Fitting an antibody Fv to a charged surface on a DUF1840 domain-containing protein

This site on a DUF1840 domain-containing protein mixes acidic and basic side chains with aromatic rings across its strands and loops. A binder has to cover the nonpolar parts while compensating the polar groups for the water they lose. The structures and outcomes here all come from computational prediction, with no experiment to confirm them.

Target sequence: MITFKSKAAQDLDVLKDFAVYVLGLVGKQLGERGVITSDELDGAIAKLEDAVSQAKQARAEHAGHFHEDEPDHAHHEVPPSLAQRVAPFLTMLREAKAQNADIHWGF

Starting Fv: VH: EVQLVQSGAEVKKPGSSVKVSCKASGYTFRSSVTSWVRQAPGQGLEWMGEILPDIEKTYYAQKFQGRVTITADESTSTAYMELSSLRSEDTAVYYCARLKLYDNYFDYWGQGTLVTVSS VL: NFMLTQPHSVSESPGKTVTISCTRSSGSDGSNAVQWYQQRPGSAPTTVIYRNTNRPSGVPDRFSGSIDSSSNSASLTISGLKTEDEADYYCQSYDESLFTGVFGGGTKLTVL

Backbone model:
């Protein structure tokens, strides 16, 4: 478990693999202890929003033609979109930006 | 230029307390970890504790838990280490150091503060 | 919590190679990186190796670090020894369970 901490936001606990993934999207490595400084938050938000937009566009391009009668159990429970998966972290970035605060982990 | 400047040498009696200051300049103090490391004469380095001021997070070595208090004043970019119930074994040079987070080493050290505990 | 154990002293002749060991007393996940510090008399320590194998800018490449996961140990190797390498050397790591730093006891290197 990795806990993202900010004085501007509630703690966010995530699995280590997800922390590596979402930090990679915003150009950060996990490390033992790290930070996204307040000056870096606009760039991190922009990178994460771009990743979400790219994934949304790709999903829309493939969603146009599927058959409702197919016996594919993947259709019984739709996998979470990238937007849904990163929403808590994106909210945290925005809360930290609003308060000009940093985000830390490993503390 | 990054600098850590510590308060001057002190002579203390057993049972008293000492508070050493460490003024930082040249970097964003509140976002950085400041650690305290001591060294008794002729002995090795001993990690005492650290502070991350932005989220008011402190950690202490178990040996010092209950006797050490590390604080920070963001308005002056100054960290403090207070050690209470002093004994002769607490005679040492006390260093502050900045932890370089991602690289995980102390890249800048204060000049050290000699604290002598004697009757 | 764990301890880092180093030999008390090592010595070697100029131009030769020395290796200083650092053994962790209890096996945790082994993800904690090891740092190495050099301290000359009367000076604050300086970093020669960080995160097991990396050198800060300005540290000569004759300083190298390694780890051996099977023995839960790290090593500092100094090749082409020079008289100015005579110093105390400390390994250091972070105890993730206590969120505390740990130093080894130190090794005095004598260059004869």
């Amino acid at each position: 478990m990795i806990t993202f901490k900010s004085k501007a936001a509630q703690d966010l606990d995530v699995l280590k693999d997800f922390a590596v993934y979402v930090l990679g999207l915003v150009g950060k490595q996990l490390g033992e202890r790290g930070v996204i400084t307040s000056d870096e938050l606009d760039g991190a938000i922009a990178k994460l929003e771009d990743a979400v937009s790219q994934a949304k566009q790709a999903r829309a391009e493939h969603a146009g033609h599927f058959h409702e009668d197919e016996p594919d159990h993947a259709h019984h429970e739709v996998p979470p979109s990238l937007a849904q998966r990163v929403a808590p972290f994106l909210t945290m970035l925005r809360e930290a930006k609003a308060q000009n605060a940093d985000i830390h982990w490993g503390f | 230029e990054v600098q850590l400047v510590q308060s001057g040498a002190e002579v203390k009696k057993p049972g008293s307390s000492v508070k050493v200051s460490c003024k930082a300049s040249g970097y964003t103090f509140r976002s950085s970890v400041t650690s305290w490391v001591r060294q008794a004469p002729g002995q090795g380095l001993e990690w005492m504790g650290e502070i991350l001021p932005d989220i008011e997070k402190t950690y202490y070595a178990q040996k010092f838990q209950g006797r050490v208090t590390i604080t920070a004043d963001e308005s002056t970019s100054t960290a403090y280490m207070e050690l209470s119930s002093l004994r002769s074994e607490d005679t040492a040079v006390y260093y502050c150091a900045r932890l370089k987070l991602y690289d995980n080493y102390f890249d800048y050290w204060g000049q050290g503060t000699l604290v002598t505990v004697s009757s | 919590n764990f301890m880092l154990t180093q030999p008390h002293s090592v010595s070697e002749s100029p131009g030769k190679t020395v290796t200083i060991s650092c053994t962790r007393s209890s096996g945790s996940d082994g993800s904690n990186a090891v740092q190495w510090y050099q301290q000359r008399p009367g000076s604050a320590p300086t970093t020669v190796i960080y995160r097991n194998t990396n050198r800060p800018s300005g540290v000569p490449d004759r300083f190298s670090g390694s780890i051996d996961s099977s023995s839960n140990s790290a090593s500092l190797t100094i090749s082409g020894l020079k008289t100015e390498d005579e110093a105390d050397y400390y390994c250091q790591s972070y105890d993730e369970s206590l969120f505390t730093g740990v130093f080894g006891g130190g090794t005095k290197l004598t260059v004869l």

Numbering is sequential along each chain, with no antibody scheme applied. At the start, heavy-chain Val33, Leu52, Tyr59 and Leu101 surround target Phe107, and heavy-chain Glu50 forms a salt bridge with target Arg33. Each variant is made from, and compared with, the best design so far, called the template.

The first variant has phenylalanine in place of heavy-chain Leu52, in CDR-H2, and is disfavored by the calculation. The leucine rests against target His104 and Phe107. A rigid ring may not fit that space, though the variant has no reliable pose to check. Leucine stays.

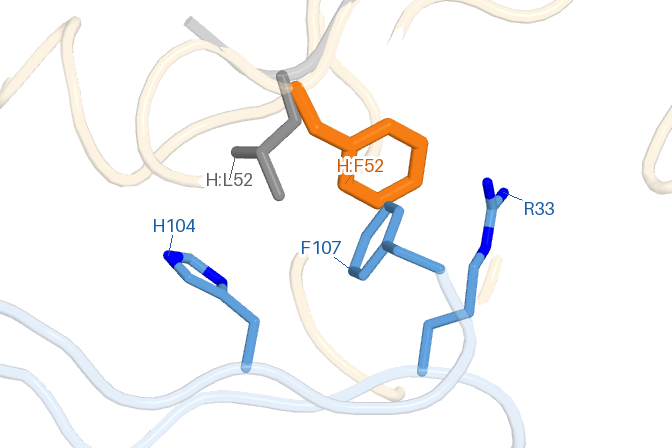
Phenylalanine (orange) in place of heavy-chain Leu52 (gray), overlaid on the template's pose, with target Arg33, His104 and Phe107 in blue. These views use one predicted model apiece and draw its polar contacts as dashes; some don't hold up in repeat predictions, and the text doesn't count them.

With glycine in place of heavy-chain Ile55, also in CDR-H2, the Fv is predicted to bind more weakly. Isoleucine covers target Lys5 and Ser6. The variant cannot be placed with confidence, but glycine presumably gives up that packing and loosens the loop. The edit is dropped.

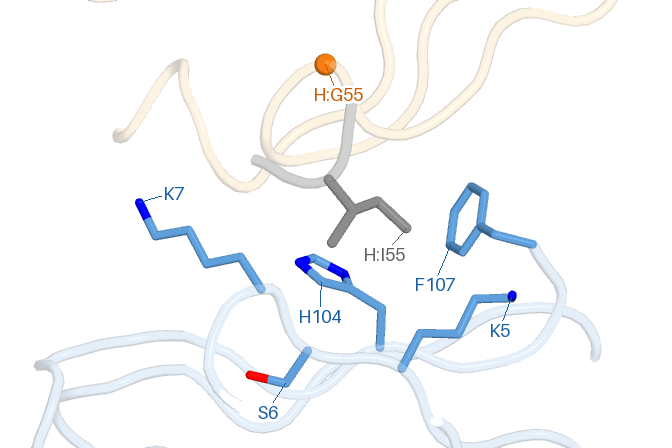
Glycine in place of heavy-chain Ile55, overlaid on the template's pose near target Lys5, Ser6 and His104.

Next come asparagine in place of Leu101, valine in place of Tyr102 and aspartate in place of Asn104, all in heavy-chain CDR-H3. This variant is less likely to bind, by the model, and is set aside. In the template, the leucine and tyrosine lie over target Gly34 and Val35, the tyrosine hydrogen bonds to that valine's backbone, and the asparagine bonds to target Glu32. Aspartate could repel the glutamate, but with simultaneous edits and no dependable pose, none can be blamed alone.

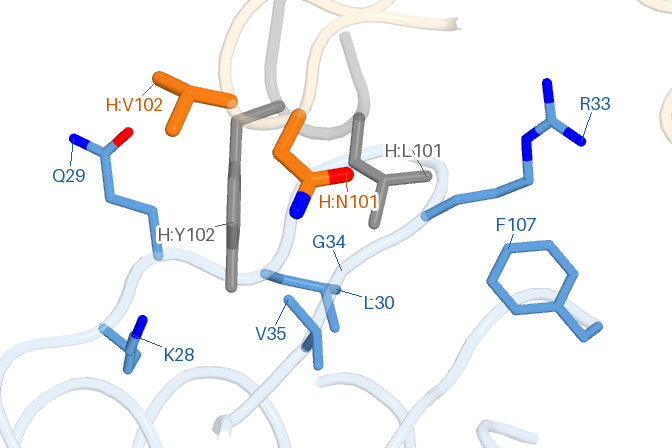
Asparagine and valine in place of heavy-chain Leu101 and Tyr102, overlaid on the template's pose near target Arg33, Gly34 and Val35.

Lysine in place of light-chain Phe99, in CDR-L3, is favored by the calculation. The phenylalanine only grazes target Gly106, whereas lysine hydrogen bonds to its backbone. A flexible donor probably suits an available carbonyl better than a nonpolar ring does. Elsewhere, packing on target His104 passes from heavy-chain Leu52 to Ile55, and light-chain Ala33 loses its backbone hydrogen bond to target Glu32. This variant becomes the template.

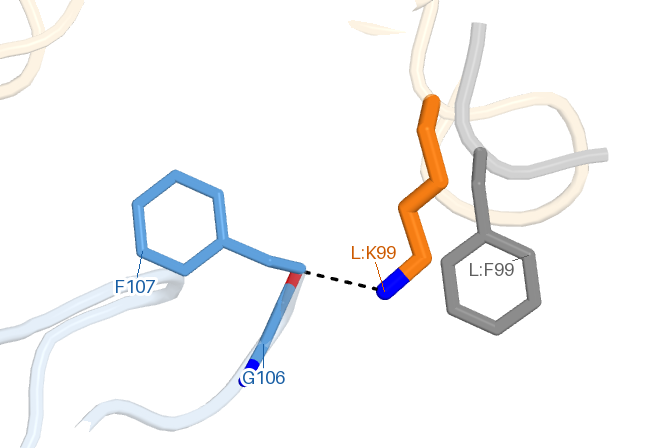
Lysine in place of light-chain Phe99, beside target Gly106 and Phe107.

Asparagine in place of heavy-chain Leu101, now on its own, leaves predicted binding about the same. Leucine touches target Arg33, Gly34, Val35 and Phe107, while asparagine keeps only the valine. New hydrogen bonds may compensate, linking heavy-chain Asp54 to target His104 and the backbone of heavy-chain Tyr102 to that of target Arg33. The template keeps leucine.

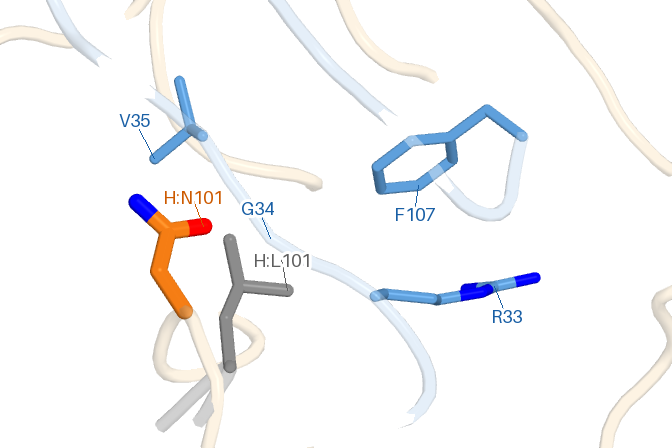
Asparagine in place of heavy-chain Leu101, with target Arg33, Gly34, Val35 and Phe107.

Tyrosine in place of heavy-chain Ile55 is predicted to bind more weakly and is not kept. In this template isoleucine lies against target His104. Tyrosine retains that contact and also reaches target Lys7, so the contacts alone do not explain the loss. Its ring may simply be an awkward shape here.

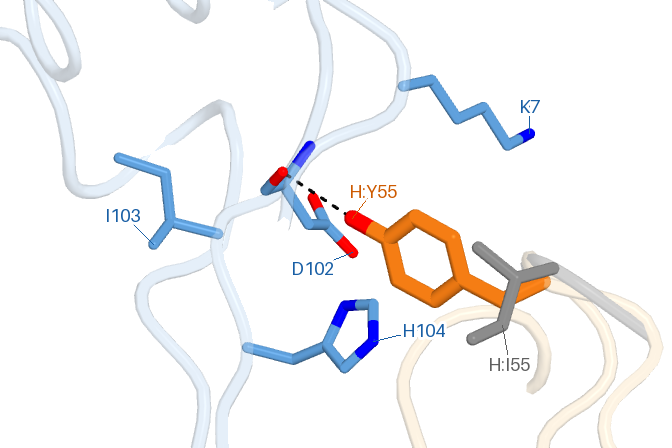
Tyrosine in place of heavy-chain Ile55, near target Lys7 and His104.

Arginine in place of light-chain Lys99 makes no clear difference to the calculation. Both hydrogen bond to the backbone of target Gly106, which suggests that either donor serves. Arginine also brings its charge near target Arg33, without an evident net cost. Lysine remains.

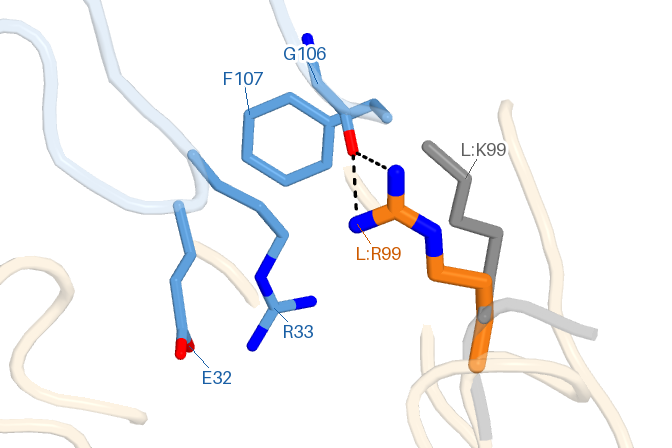
Arginine in place of light-chain Lys99, with target Arg33 and Gly106.

With asparagine in place of heavy-chain Tyr102, the Fv is predicted to bind far more tightly. Tyrosine spreads over target Lys28, Gln29, Gly34 and Trp105, and hydrogen bonds to that lysine and to the backbone of target Val35. Asparagine keeps only the backbone bond.

Other loops adjust too. Target His104 gains a hydrogen bond with the backbone of heavy-chain Ser31 and trades heavy-chain Ile55 for Leu52 as a packing partner. Heavy-chain Asp54 settles against target Lys7, while heavy-chain Arg30 lets go of target Ser38 and Asp102. The size of the gain is not obvious from these contacts, but a compact amide may preserve the useful bond while letting the Fv seat better. This is the new template.

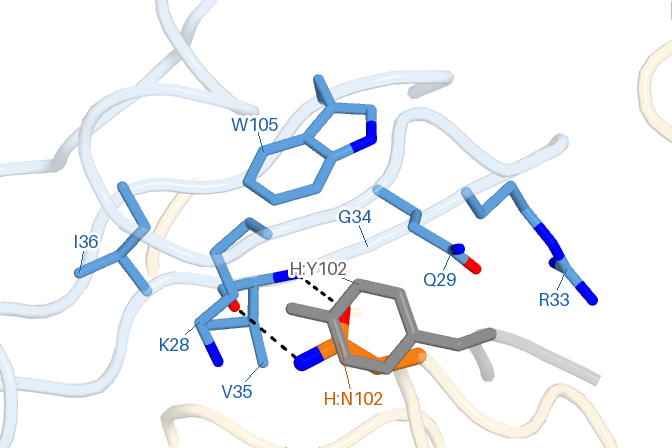
Asparagine in place of heavy-chain Tyr102, among target Lys28, Gln29, Val35 and Trp105.

The next variant combines leucine in place of heavy-chain Ile55, threonine in place of heavy-chain Lys57 and threonine in place of light-chain Gly101. It is more likely to bind, by the model, and all three edits carry forward. In CDR-H2, isoleucine by now contacts target Lys5, Ser6 and Phe107, and leucine adds target His104. Removing the lysine sacrifices packing on target Phe107 but takes a positive charge away from target Lys5, and its replacement makes no lasting contact. The CDR-L3 threonine just brushes target Arg33. Better packing and less repulsion are both plausible, but neither is isolated.

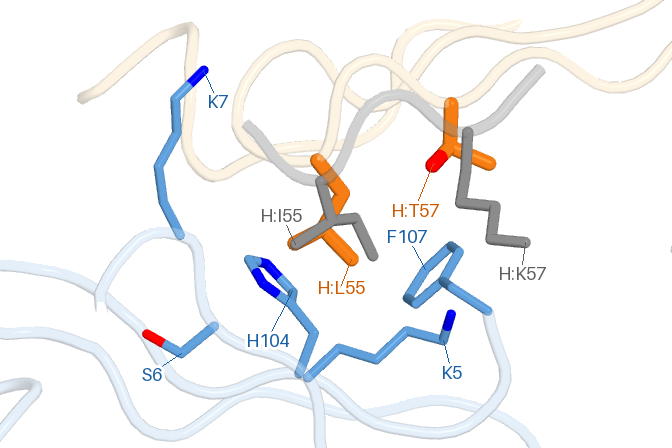
Leucine and threonine in place of heavy-chain Ile55 and Lys57, with target Lys5, Ser6, His104 and Phe107.

Aspartate in place of light-chain Ser31, in CDR-L1, is neither favored nor disfavored. A marginal contact with target Glu32 gives way to a salt bridge with target Lys16. Surface ion pairs often barely repay the cost of displacing water, which may be the case here. Serine stays.

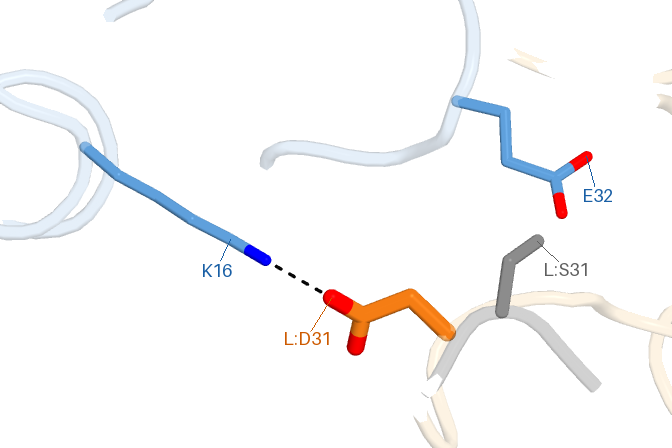
Aspartate in place of light-chain Ser31, near target Lys16 and Glu32.

Tryptophan in place of light-chain Tyr94, in CDR-L3, is predicted to bind about as well as the template. Tyrosine leans on target Glu32 and Arg33, and tryptophan on the arginine alone. Heavy-chain Asn102 gains a backbone hydrogen bond to that arginine, heavy-chain Ser31 loses its bond to target His104, and light-chain Glu96 parts from target Glu32. These shifts seem to cancel, and tyrosine is retained.

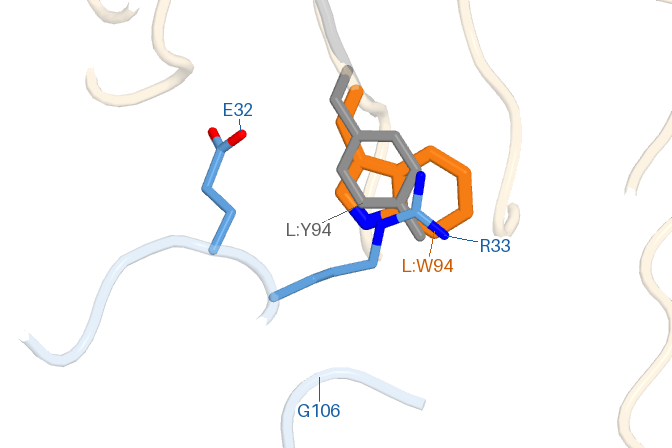
Tryptophan in place of light-chain Tyr94, beside target Glu32 and Arg33.

Phenylalanine in place of heavy-chain Asn104 is disfavored by the calculation. Asparagine now sits against target Arg33 and hydrogen bonds to its backbone. The ring cannot make that bond and lies on target Gly31 instead. Extra packing appears elsewhere, including light-chain Asn32 on target Glu32, but apparently does not make up for the lost polar contact. The template stands.

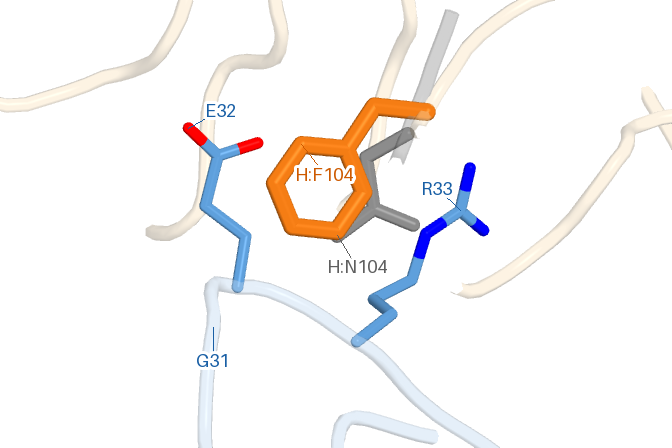
Phenylalanine in place of heavy-chain Asn104, with target Gly31, Glu32 and Arg33.

Methionine in place of heavy-chain Val33, in CDR-H1, makes binding less likely, by the model. Both side chains meet target Phe107. With methionine, CDR-H3 gains contacts around target Arg33 and Gly34, but heavy-chain Ser31 loses its backbone bond to target His104. The tryptophan variant loses that bond without penalty, so crowding by the longer side chain may be the better explanation. Valine stays.

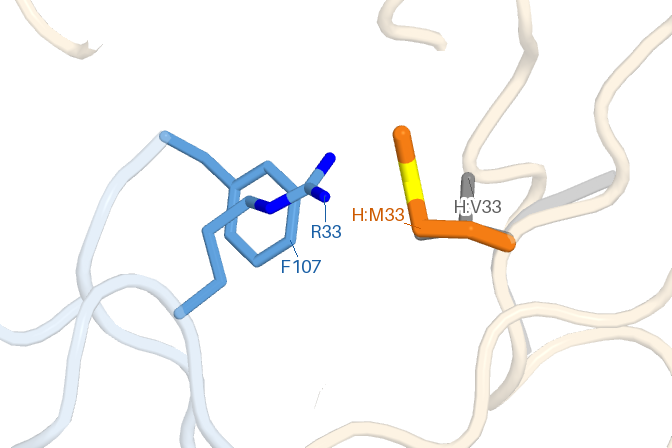
Methionine in place of heavy-chain Val33, near target Arg33 and Phe107.

Asparagine in place of light-chain Thr101 leaves the prediction essentially unchanged. Either residue only skims target Arg33, so there is probably little to gain or lose. The template keeps threonine.

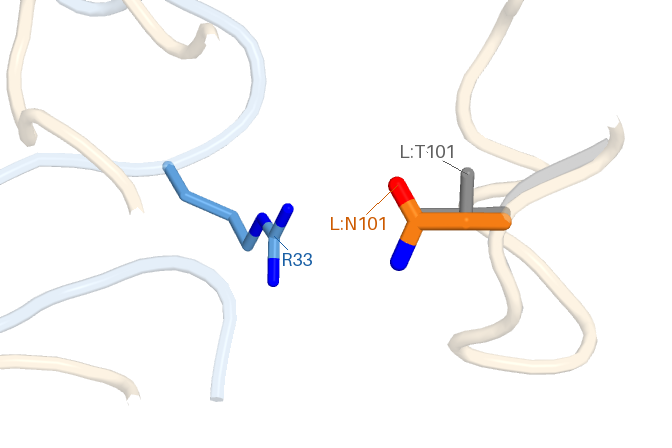
Asparagine in place of light-chain Thr101, beside target Arg33.

Another variant has glutamate in place of heavy-chain Asp54, leucine in place of heavy-chain Tyr59 and leucine in place of light-chain Arg51. The calculation puts it level with the template. Glutamate keeps the packing on target His104 and adds a salt bridge to target Lys7 and a bond to the backbone of target Asp102, though it remains near that residue's negative charge. Heavy-chain Arg30 also pairs with that aspartate. Against this, CDR-H2 loses the tyrosine's contact with target Phe107, and CDR-L2 loses the arginine's hydrogen bond to target Gln29. Gains may offset losses, and none of the edits is kept.

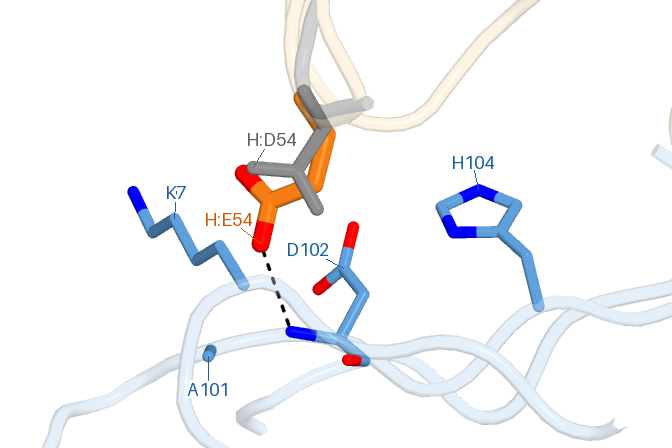
Glutamate in place of heavy-chain Asp54, with target Lys7, Asp102 and His104.

Isoleucine in place of heavy-chain Leu101, histidine in place of light-chain Tyr94 and valine in place of light-chain Thr101 together leave predicted binding much as it is. Isoleucine adds target Gly34 to leucine's contacts, histidine stays against target Arg33 while hydrogen bonding to target Glu32, and valine remains peripheral. Heavy-chain Asn104 shifts its bond from that arginine's backbone to its side chain and stops packing there. The replacements seem to do comparable work, and the template is retained.

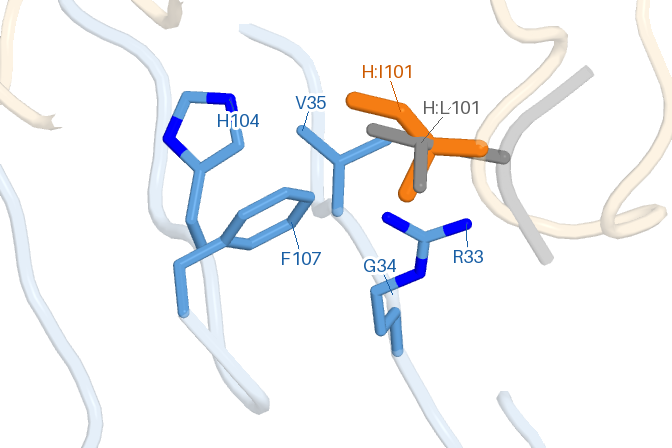
Isoleucine in place of heavy-chain Leu101, with target Arg33, Gly34, Val35 and Phe107.

The best design overall carries heavy-chain Leu55, Thr57 and Asn102 with light-chain Lys99 and Thr101. It is predicted to bind far more tightly than the starting Fv, and its interface is modelled with confidence.

Final Fv: VH: EVQLVQSGAEVKKPGSSVKVSCKASGYTFRSSVTSWVRQAPGQGLEWMGEILPDLETTYYAQKFQGRVTITADESTSTAYMELSSLRSEDTAVYYCARLKLNDNYFDYWGQGTLVTVSS VL: NFMLTQPHSVSESPGKTVTISCTRSSGSDGSNAVQWYQQRPGSAPTTVIYRNTNRPSGVPDRFSGSIDSSSNSASLTISGLKTEDEADYYCQSYDESLKTTVFGGGTKLTVL

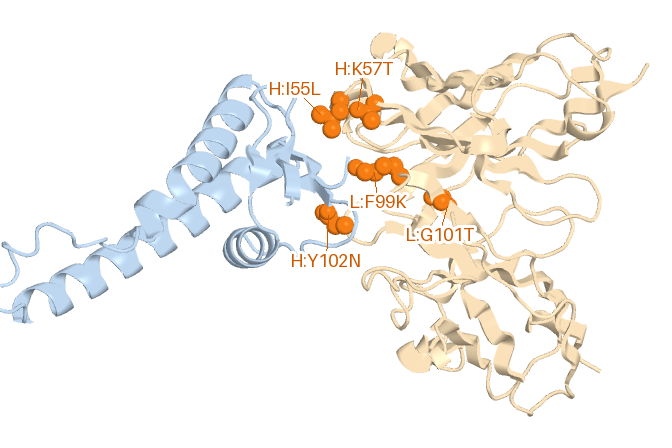
The final complex, with the target pale blue, the Fv pale orange and side chains that differ from the start as orange spheres.

For this target, the predictions favor moderately sized aliphatic side chains around its His104 and Phe107, namely heavy-chain Val33, Leu52 and Leu55. They also favor hydrogen bonds to the target backbone, from heavy-chain Asn102 to target Val35, heavy-chain Asn104 to target Arg33, and lysine or arginine at light-chain position 99 to target Gly106. Heavy-chain Glu50 pairs with target Arg33 in both the starting and final designs, though no variant tests it. Heavy-chain position 101 and light-chain positions 31, 94 and 101 appear more tolerant, and an added salt bridge does not necessarily help. By the model, the things to avoid on the heavy chain are methionine at 33, glycine at 55, and the aromatic rings tried at 52, 55, 102 and 104.